# A nanobody against a halobacterial DUF433 protein

Let's begin with a tryptophan. It sits in a short loop between helices of our target, a DUF433 domain-containing protein from Halobacteria, with acidic residues on one side and arginines and lysines on the other.

Here is the target: MSSTVQIVKTPDILHGKPRVEGTRVGVLQVGELVRQRQWSISEVADQLGLDDAQVRAATEYYDEHPELMDTLRAQKEARKRSVTQQSQAE

And here is the starting nanobody: EVQLVESGGGLVQPGGSLRLSCAASGYTSSINRRGWYRQAPGKGREFVAAILSSGKIYYADSVKGRFTISRDNSKNTVYLQMNSLRAEDTAVYYCAANIISDDIDDYWGQGTQVTVSS

A model of the two together, with the target as the first chain:
């Protein structure tokens, strides 16, 4: 018996952003921890409630889709800016 | 914004000990993870140790059994006790704080030099 870790996009979960199947953990978050912060696979797995295979699959997807990751990063920054402006207006 | 200040670096002989400190200020209540990295000349930055807000602790294999991370929440300070130091521990040591949710925010100190030499 074997399982293959899947990366999926579902409109109702994380607004359709790529995620580890069966979780609400986005690929961008995993890849940023592994590649940008150089955390070990096992620590990222522990931190995010994943197993090592899930972290590896997400990291591979991250590496293979750099333009998508750039887009998702920019969207995250824009959302953070919008929240900050709303908080300041209150 | 989080600001981090390291202290405690220096020159020590092999087999010696040092204790590094990292004081945090600013938005400290949202920090999920505090930790230490190091960077030796000509090498990339390497994970050393981390402590989560839950108290869970992680070490790099190269330091396990020799280094101890701890914290004092009343001072917003984490510590790295480094025992049985070796020449390969020579590096600039950086403390880190991470806010981890669906976003990842990192904060870094300026670094403190640790030199282990005879």

Numbering runs sequentially along each chain, without an antibody scheme, so that tryptophan is the target's Trp39. Every structure and every change in binding here comes from computation, not experiment. Each variant is built on the current lead and compared with it, and substitutions are always in the binder.

## CDR3 and its surroundings

We start with N98D+I100L in CDR3, where both original residues rest against the target's Trp39 and Ile100 also meets its Gln47. Predicted binding is essentially unchanged, so we keep the starting design. Asp98 forms a salt bridge with the target's Arg37, and Leu100 lies against its Leu33 and Gln47. Neither holds Trp39 now, and the binder's Arg33 sits near the like charge of Arg37, so gains and losses may cancel.

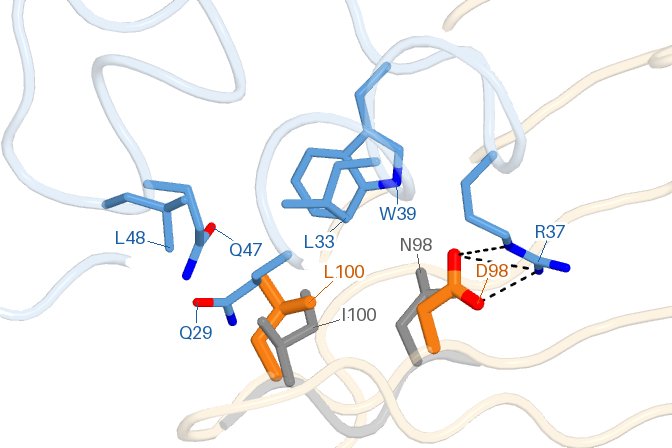
N98D+I100L near the target's Leu33, Arg37, Trp39 and Gln47, with old side chains gray, new ones orange and target residues blue. Here and below, any dashes link polar atoms that lie close in one sampled model; the text follows the consensus of the predictions, so the two can differ.

Next comes A50K+I104W. Ala50, in CDR2, has no lasting contact, while Ile104 nestles against the target's Gln29, Leu33 and Arg37. The variant ranks worse and has no reliable binding pose. Tryptophan may be too bulky here, though the new lysine could also be responsible.

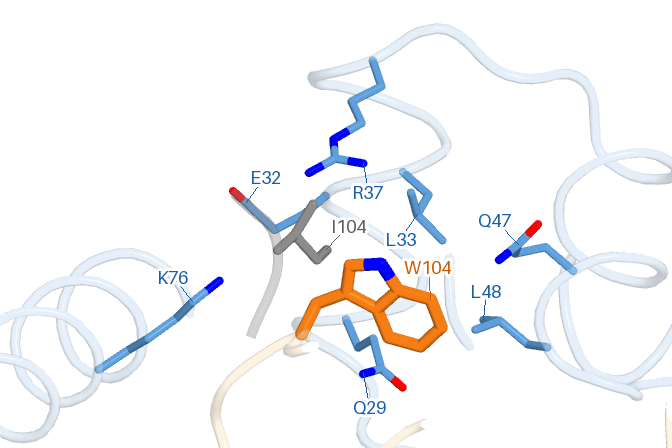
I104W beside the target's Gln29, Leu33 and Arg37.

D105E+D106G alters neighboring aspartates: Asp105 pairs with the target's Lys80, and Asp106 with its Arg37. Predicted binding is reduced, and the binder's placement becomes uncertain. Glutamate keeps its charge but glycine cannot form a salt bridge, which makes position 106 the likelier cause.

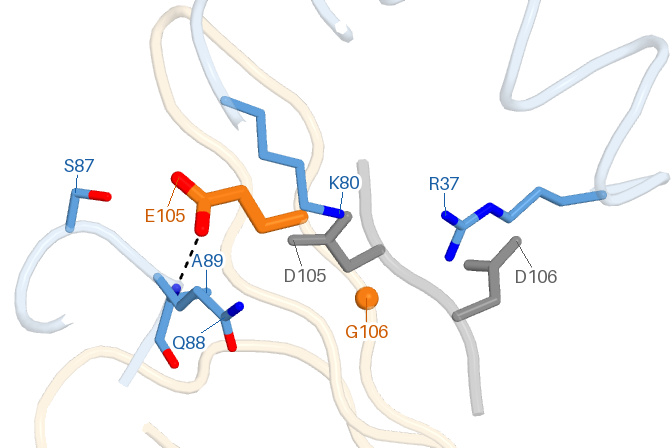
D105E+D106G with the target's Arg37 and Lys80.

In A50Y+D102E, we replace the uninvolved Ala50 and an aspartate that only grazes the target's Gln29. This pair is predicted to destabilize the complex. Both side chains grow, so crowding is possible, but without a dependable model we cannot locate the problem.

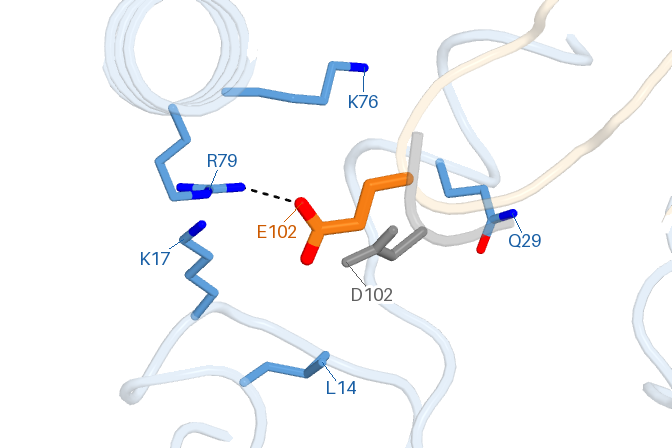
D102E near the target's Gln29, Lys76 and Arg79.

Now take R34M+D105Y. Arg34, in CDR1, makes no persistent contact, and Asp105 has its salt bridge to the target's Lys80. The variant ranks better and becomes the current lead. Neither new side chain touches the target steadily, although the binder's Asn32 now reaches the target's Gln47. The contacts leave the gain largely unexplained.

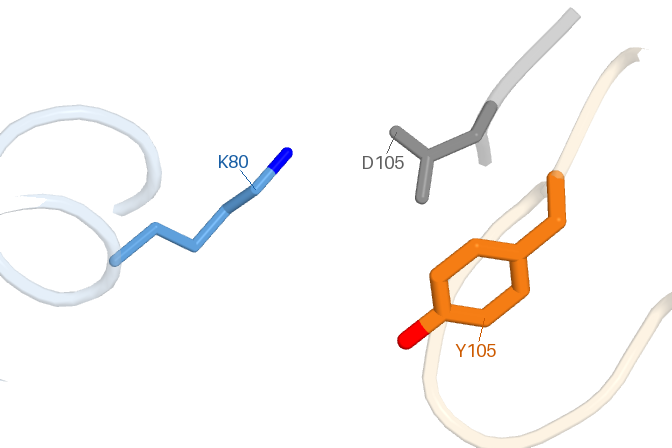
D105Y beside the target's Lys80.

I104V+D106H shortens the isoleucine lying against the target's Gln29, Leu33 and Arg37, and replaces the aspartate paired with Arg37. Predicted binding is sharply reduced, with no trustworthy pose. Weaker packing and the missing negative charge could both contribute.

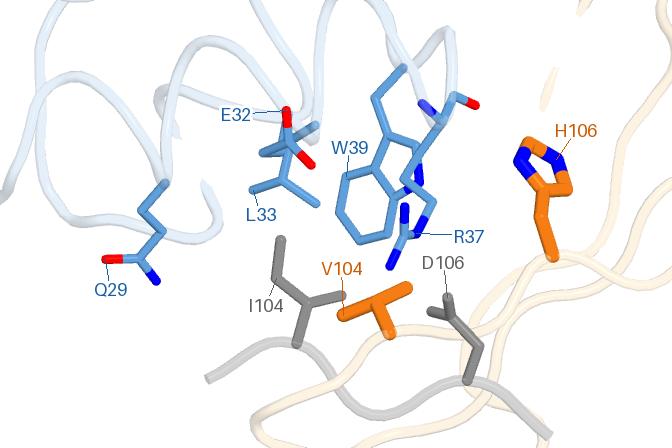
I104V+D106H near the target's Gln29, Leu33 and Arg37.

What about I104Y alone, against those same target residues? It ranks worse. Tyrosine keeps the isoleucine's partners and adds the target's Glu32, but elsewhere the binder's Asn32 loses Gln47 and its Leu52 loses Glu43. The larger ring may nudge the whole binder out of position.

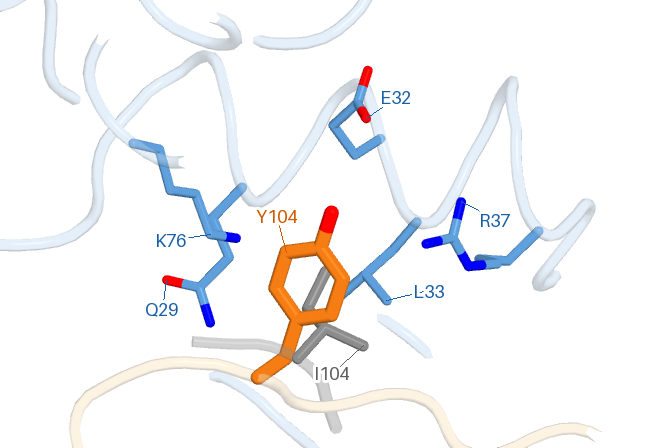
I104Y among the target's Gln29, Glu32, Leu33 and Arg37.

With D102G+D103Y, we replace Asp102, which has no stable partner, and Asp103, which forms salt bridges with the target's Lys76 and Lys80. Predicted binding is improved, and we carry both forward. The Gly102 backbone hydrogen-bonds to Lys76, while Tyr103 lies along the target's Lys76, Arg79, Lys80 and Val83. The binder's Ile100 gains Leu33 as its Ile104 loses Gln29. Lysine and arginine have long hydrocarbon stems, which may suit a ring, and glycine may let the loop bend closer.

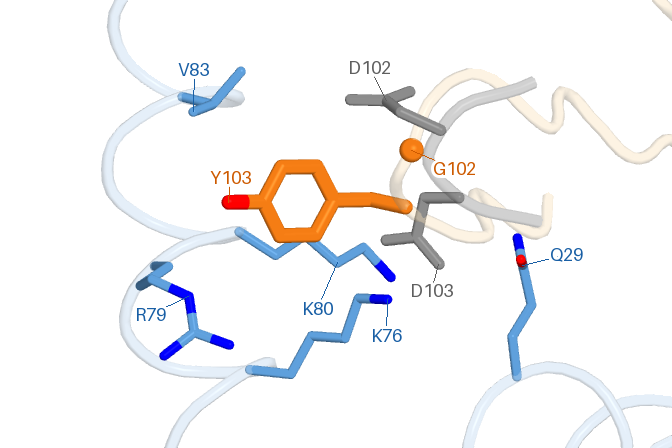
D102G+D103Y with the target's Lys76, Arg79, Lys80 and Val83.

## CDR1, CDR2 and the acidic helix

R33T changes a CDR1 arginine that leans on the target's Trp39 and forms a salt bridge with its Glu43. It is predicted to destabilize the complex severely, and no convincing pose remains. Threonine probably lacks both the reach to cover the ring and the charge to pair with the glutamate.

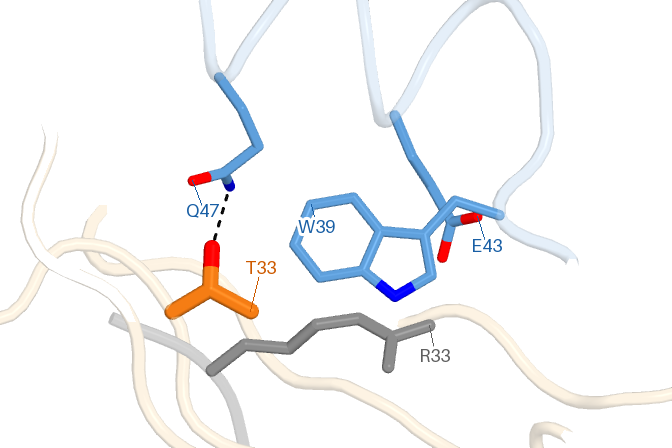
R33T near the target's Trp39, Glu43 and Gln47.

Over in CDR2, K56G removes a lysine that forms a salt bridge with the target's Asp46. This variant ranks better and takes over as the current lead. Glycine hardly reaches Asp46, but the binder's Ser54 now hydrogen-bonds to it, and Leu52 gains contact with Asp46 and Trp39, while Ile100 lets go of Leu33. Removing the long side chain seems to let CDR2 settle closer.

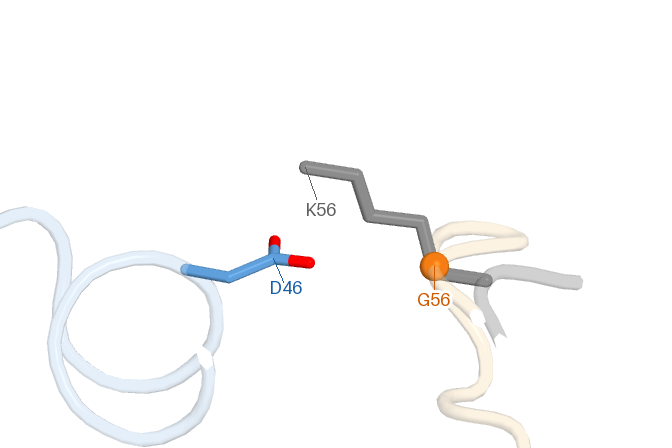
K56G beside the target's Asp46.

## CDR3 and the basic helix

Y103D+Y105D restores the original aspartates. In the current lead, Tyr103 lies along the target's Lys76, Arg79 and Lys80, and Tyr105 now touches Lys80 too. Predicted binding is reduced. Asp103 makes a salt bridge with Lys76, but Asp105 finds no steady partner, and the binder's Ile104 loses a backbone hydrogen bond to Lys80. Charge pairing apparently does not replace what the rings provide.

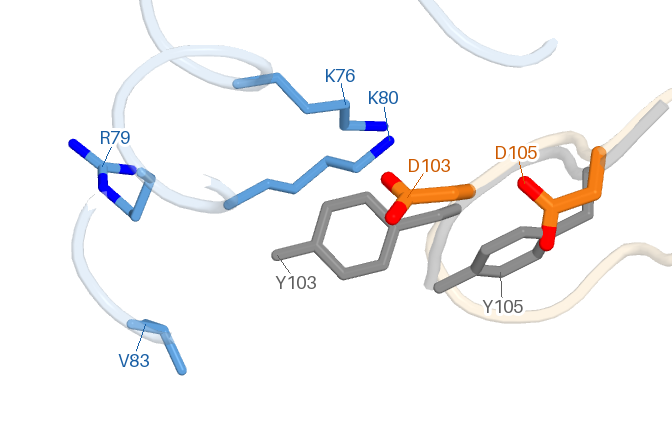
Y103D+Y105D with the target's Lys76, Arg79 and Lys80.

Y103F+D106I takes the hydroxyl off the ring lying on that helix and replaces the aspartate paired with the target's Arg37. The variant ranks far worse and cannot be placed with confidence. Losing the salt bridge is the more drastic chemical change, though the hydroxyl may matter too.

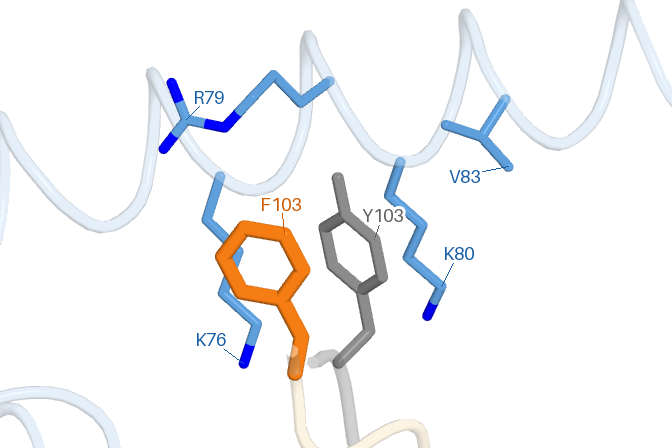
Y103F near the target's Lys76, Arg79, Lys80 and Val83.

Consider G102T, at the glycine whose backbone bonds to the target's Lys76. Predicted binding is greatly reduced. Threonine only brushes Lys76, and the hydrogen bond is gone. A branched side chain probably obstructs the close approach that glycine allows.

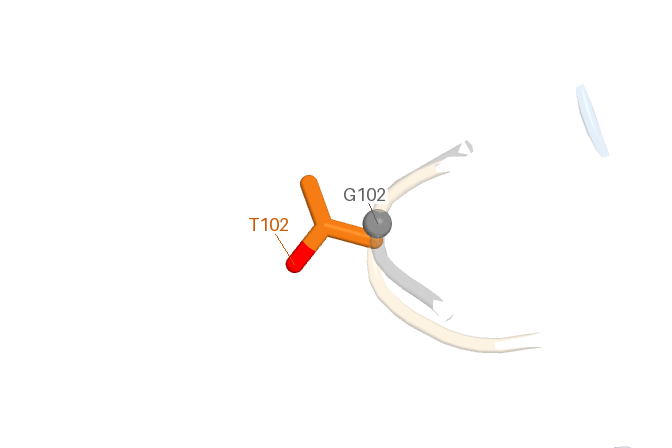
G102T, with no target residue close enough to be drawn.

G102N+D106G changes that same glycine along with the binder's charged partner for Arg37. Together they are predicted to destabilize the complex strongly, leaving the pose unresolved. Either the Lys76 hydrogen bond or the Arg37 salt bridge could be the decisive loss.

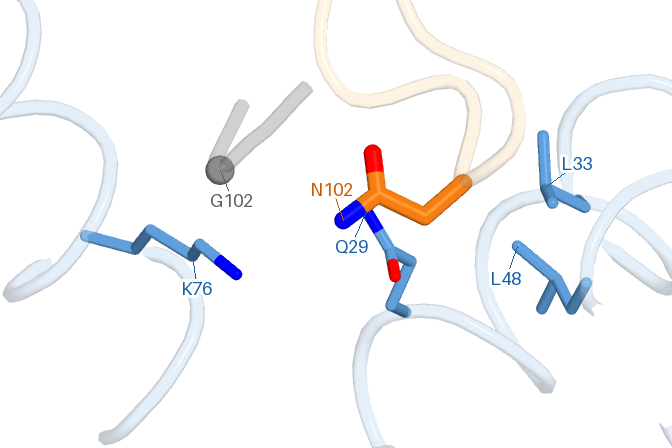
G102N, laid onto the earlier design's pose, near the target's Gln29 and Lys76.

## Around Trp39 and along the flanking helices

L52M swaps a CDR2 leucine that touches the target's Trp39, Glu43 and Asp46. Predicted binding is about the same, and the current lead keeps its leucine. Methionine holds on to Trp39 and trades the acidic neighbors for Gln47, suggesting that a flexible hydrophobic chain of similar size serves about equally.

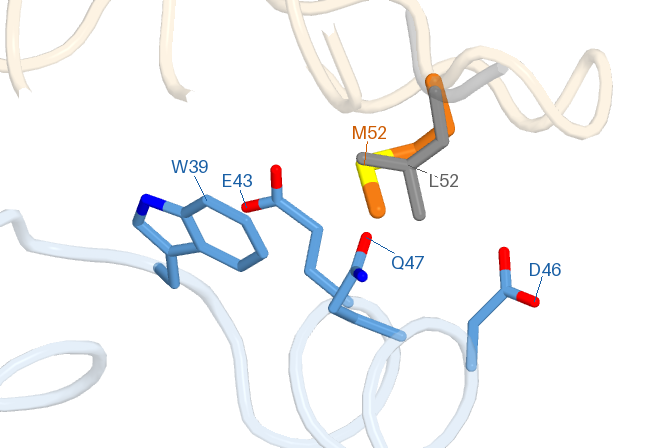
L52M among the target's Trp39, Glu43, Asp46 and Gln47.

Then we have R33N+Y58M. Arg33 engages the target's Trp39 and Glu43, while Tyr58, in CDR2, covers its Ser42, Glu43 and Asp46 and hydrogen-bonds to Asp46. The pair ranks much worse, with no credible pose. That fits the earlier result for a short, neutral residue at 33, so we cannot judge Tyr58 separately.

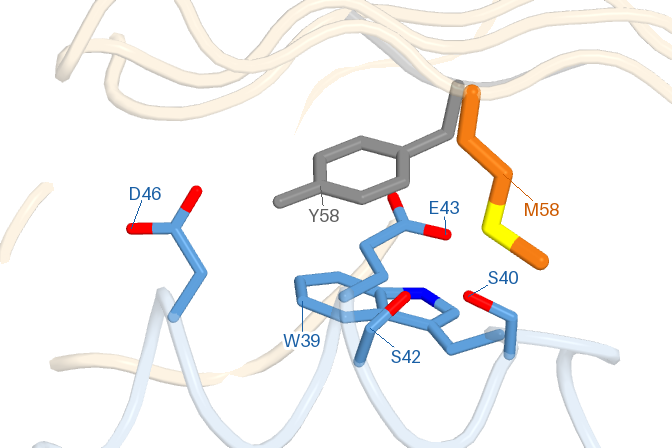
Y58M, laid onto the earlier design's pose, near the target's Ser42, Glu43 and Asp46.

L52Y+I104N replaces the leucine beside the target's Trp39 and the isoleucine against its Gln29, Leu33 and Arg37, whose backbone also bonds to Lys80. Predicted binding is heavily reduced, and the modelled arrangement is unreliable. Tyrosine may crowd the first site, and polar asparagine may be a poor neighbor for Leu33.

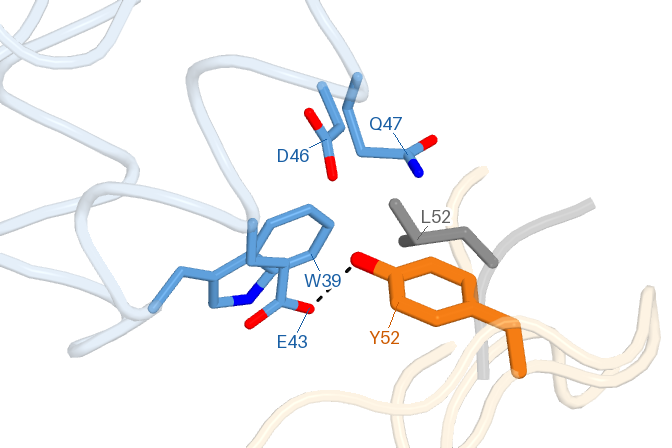
L52Y near the target's Trp39, Glu43, Asp46 and Gln47.

Y105D, by itself, replaces the ring resting on the target's Lys80. It ranks far worse. Aspartate does form a salt bridge with Lys80, but Ile104 again loses its backbone bond to that lysine, so the tyrosine may help position the loop. The contacts do not explain why this costs more than Y103D+Y105D did.

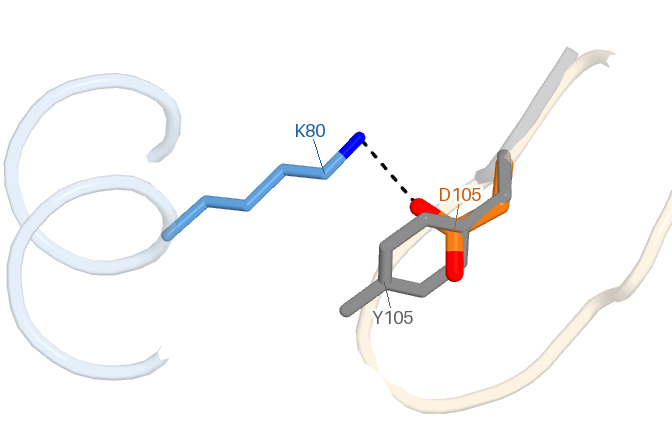
Y105D beside the target's Lys80.

R33K+S101T makes conservative changes to the arginine on the target's Trp39 and Glu43, and to a serine whose backbone bonds to its Gln29. The variant is predicted to destabilize the complex. Lysine keeps both of the arginine's partners, but Thr101 has no lasting contact. The binder's framework residue Phe47 also loses the target's Gln38, and its Leu52 loses Trp39. Either substitution might shift the binder slightly.

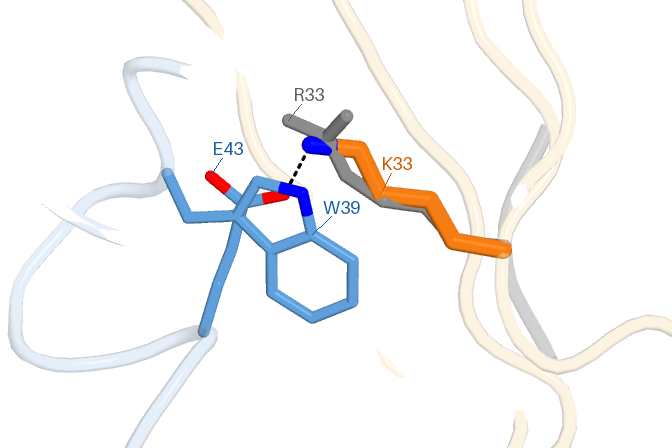
R33K with the target's Trp39 and Glu43.

## What this target wants

The best design overall carries R34M+K56G+D102G+D103Y+D105Y. It ranks far better than the start, and its interface is predicted with confidence.

Its sequence is: EVQLVESGGGLVQPGGSLRLSCAASGYTSSINRMGWYRQAPGKGREFVAAILSSGGIYYADSVKGRFTISRDNSKNTVYLQMNSLRAEDTAVYYCAANIISGYIYDYWGQGTQVTVSS

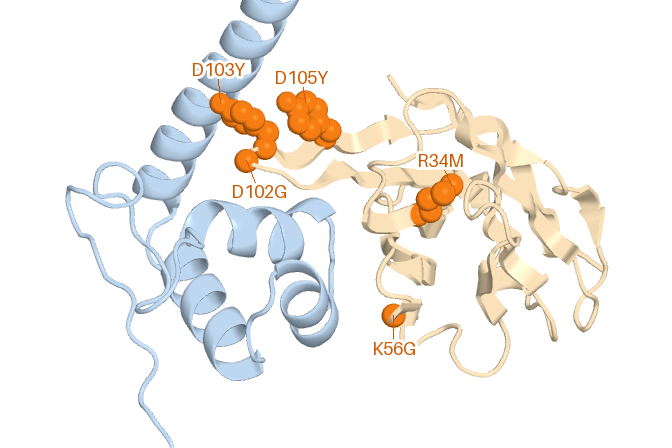
The whole final complex, target pale blue and binder pale orange, with side chains that differ from the start as orange spheres.

Around the target's Trp39, the predictions favor the binder's long, positive Arg33, which also pairs with Glu43, and a medium-sized hydrophobic residue, leucine or methionine, at 52. Asn98 and Ile100 complete that cover. The target's Asp46 is better served by glycine at 56, with hydrogen bonds from Ser54 and Tyr58, than by a lysine. In the model, framework residues Tyr37, Arg45 and Phe47 also hold the target's Arg37 and Gln38.

In CDR3, the predictions favor glycine at 102, isoleucine at 104 against the target's Leu33, and tyrosines at 103 and 105 along its basic helix. They also favor keeping Asp106 opposite the target's Arg37, although it is only ever replaced alongside another substitution.

They argue against short, neutral residues at 33, threonine at 102 and large rings at 104. And they caution against assuming that opposite charges make the best partners: at the target's Asp46 and Lys80, designs that give up a salt bridge are predicted to bind better.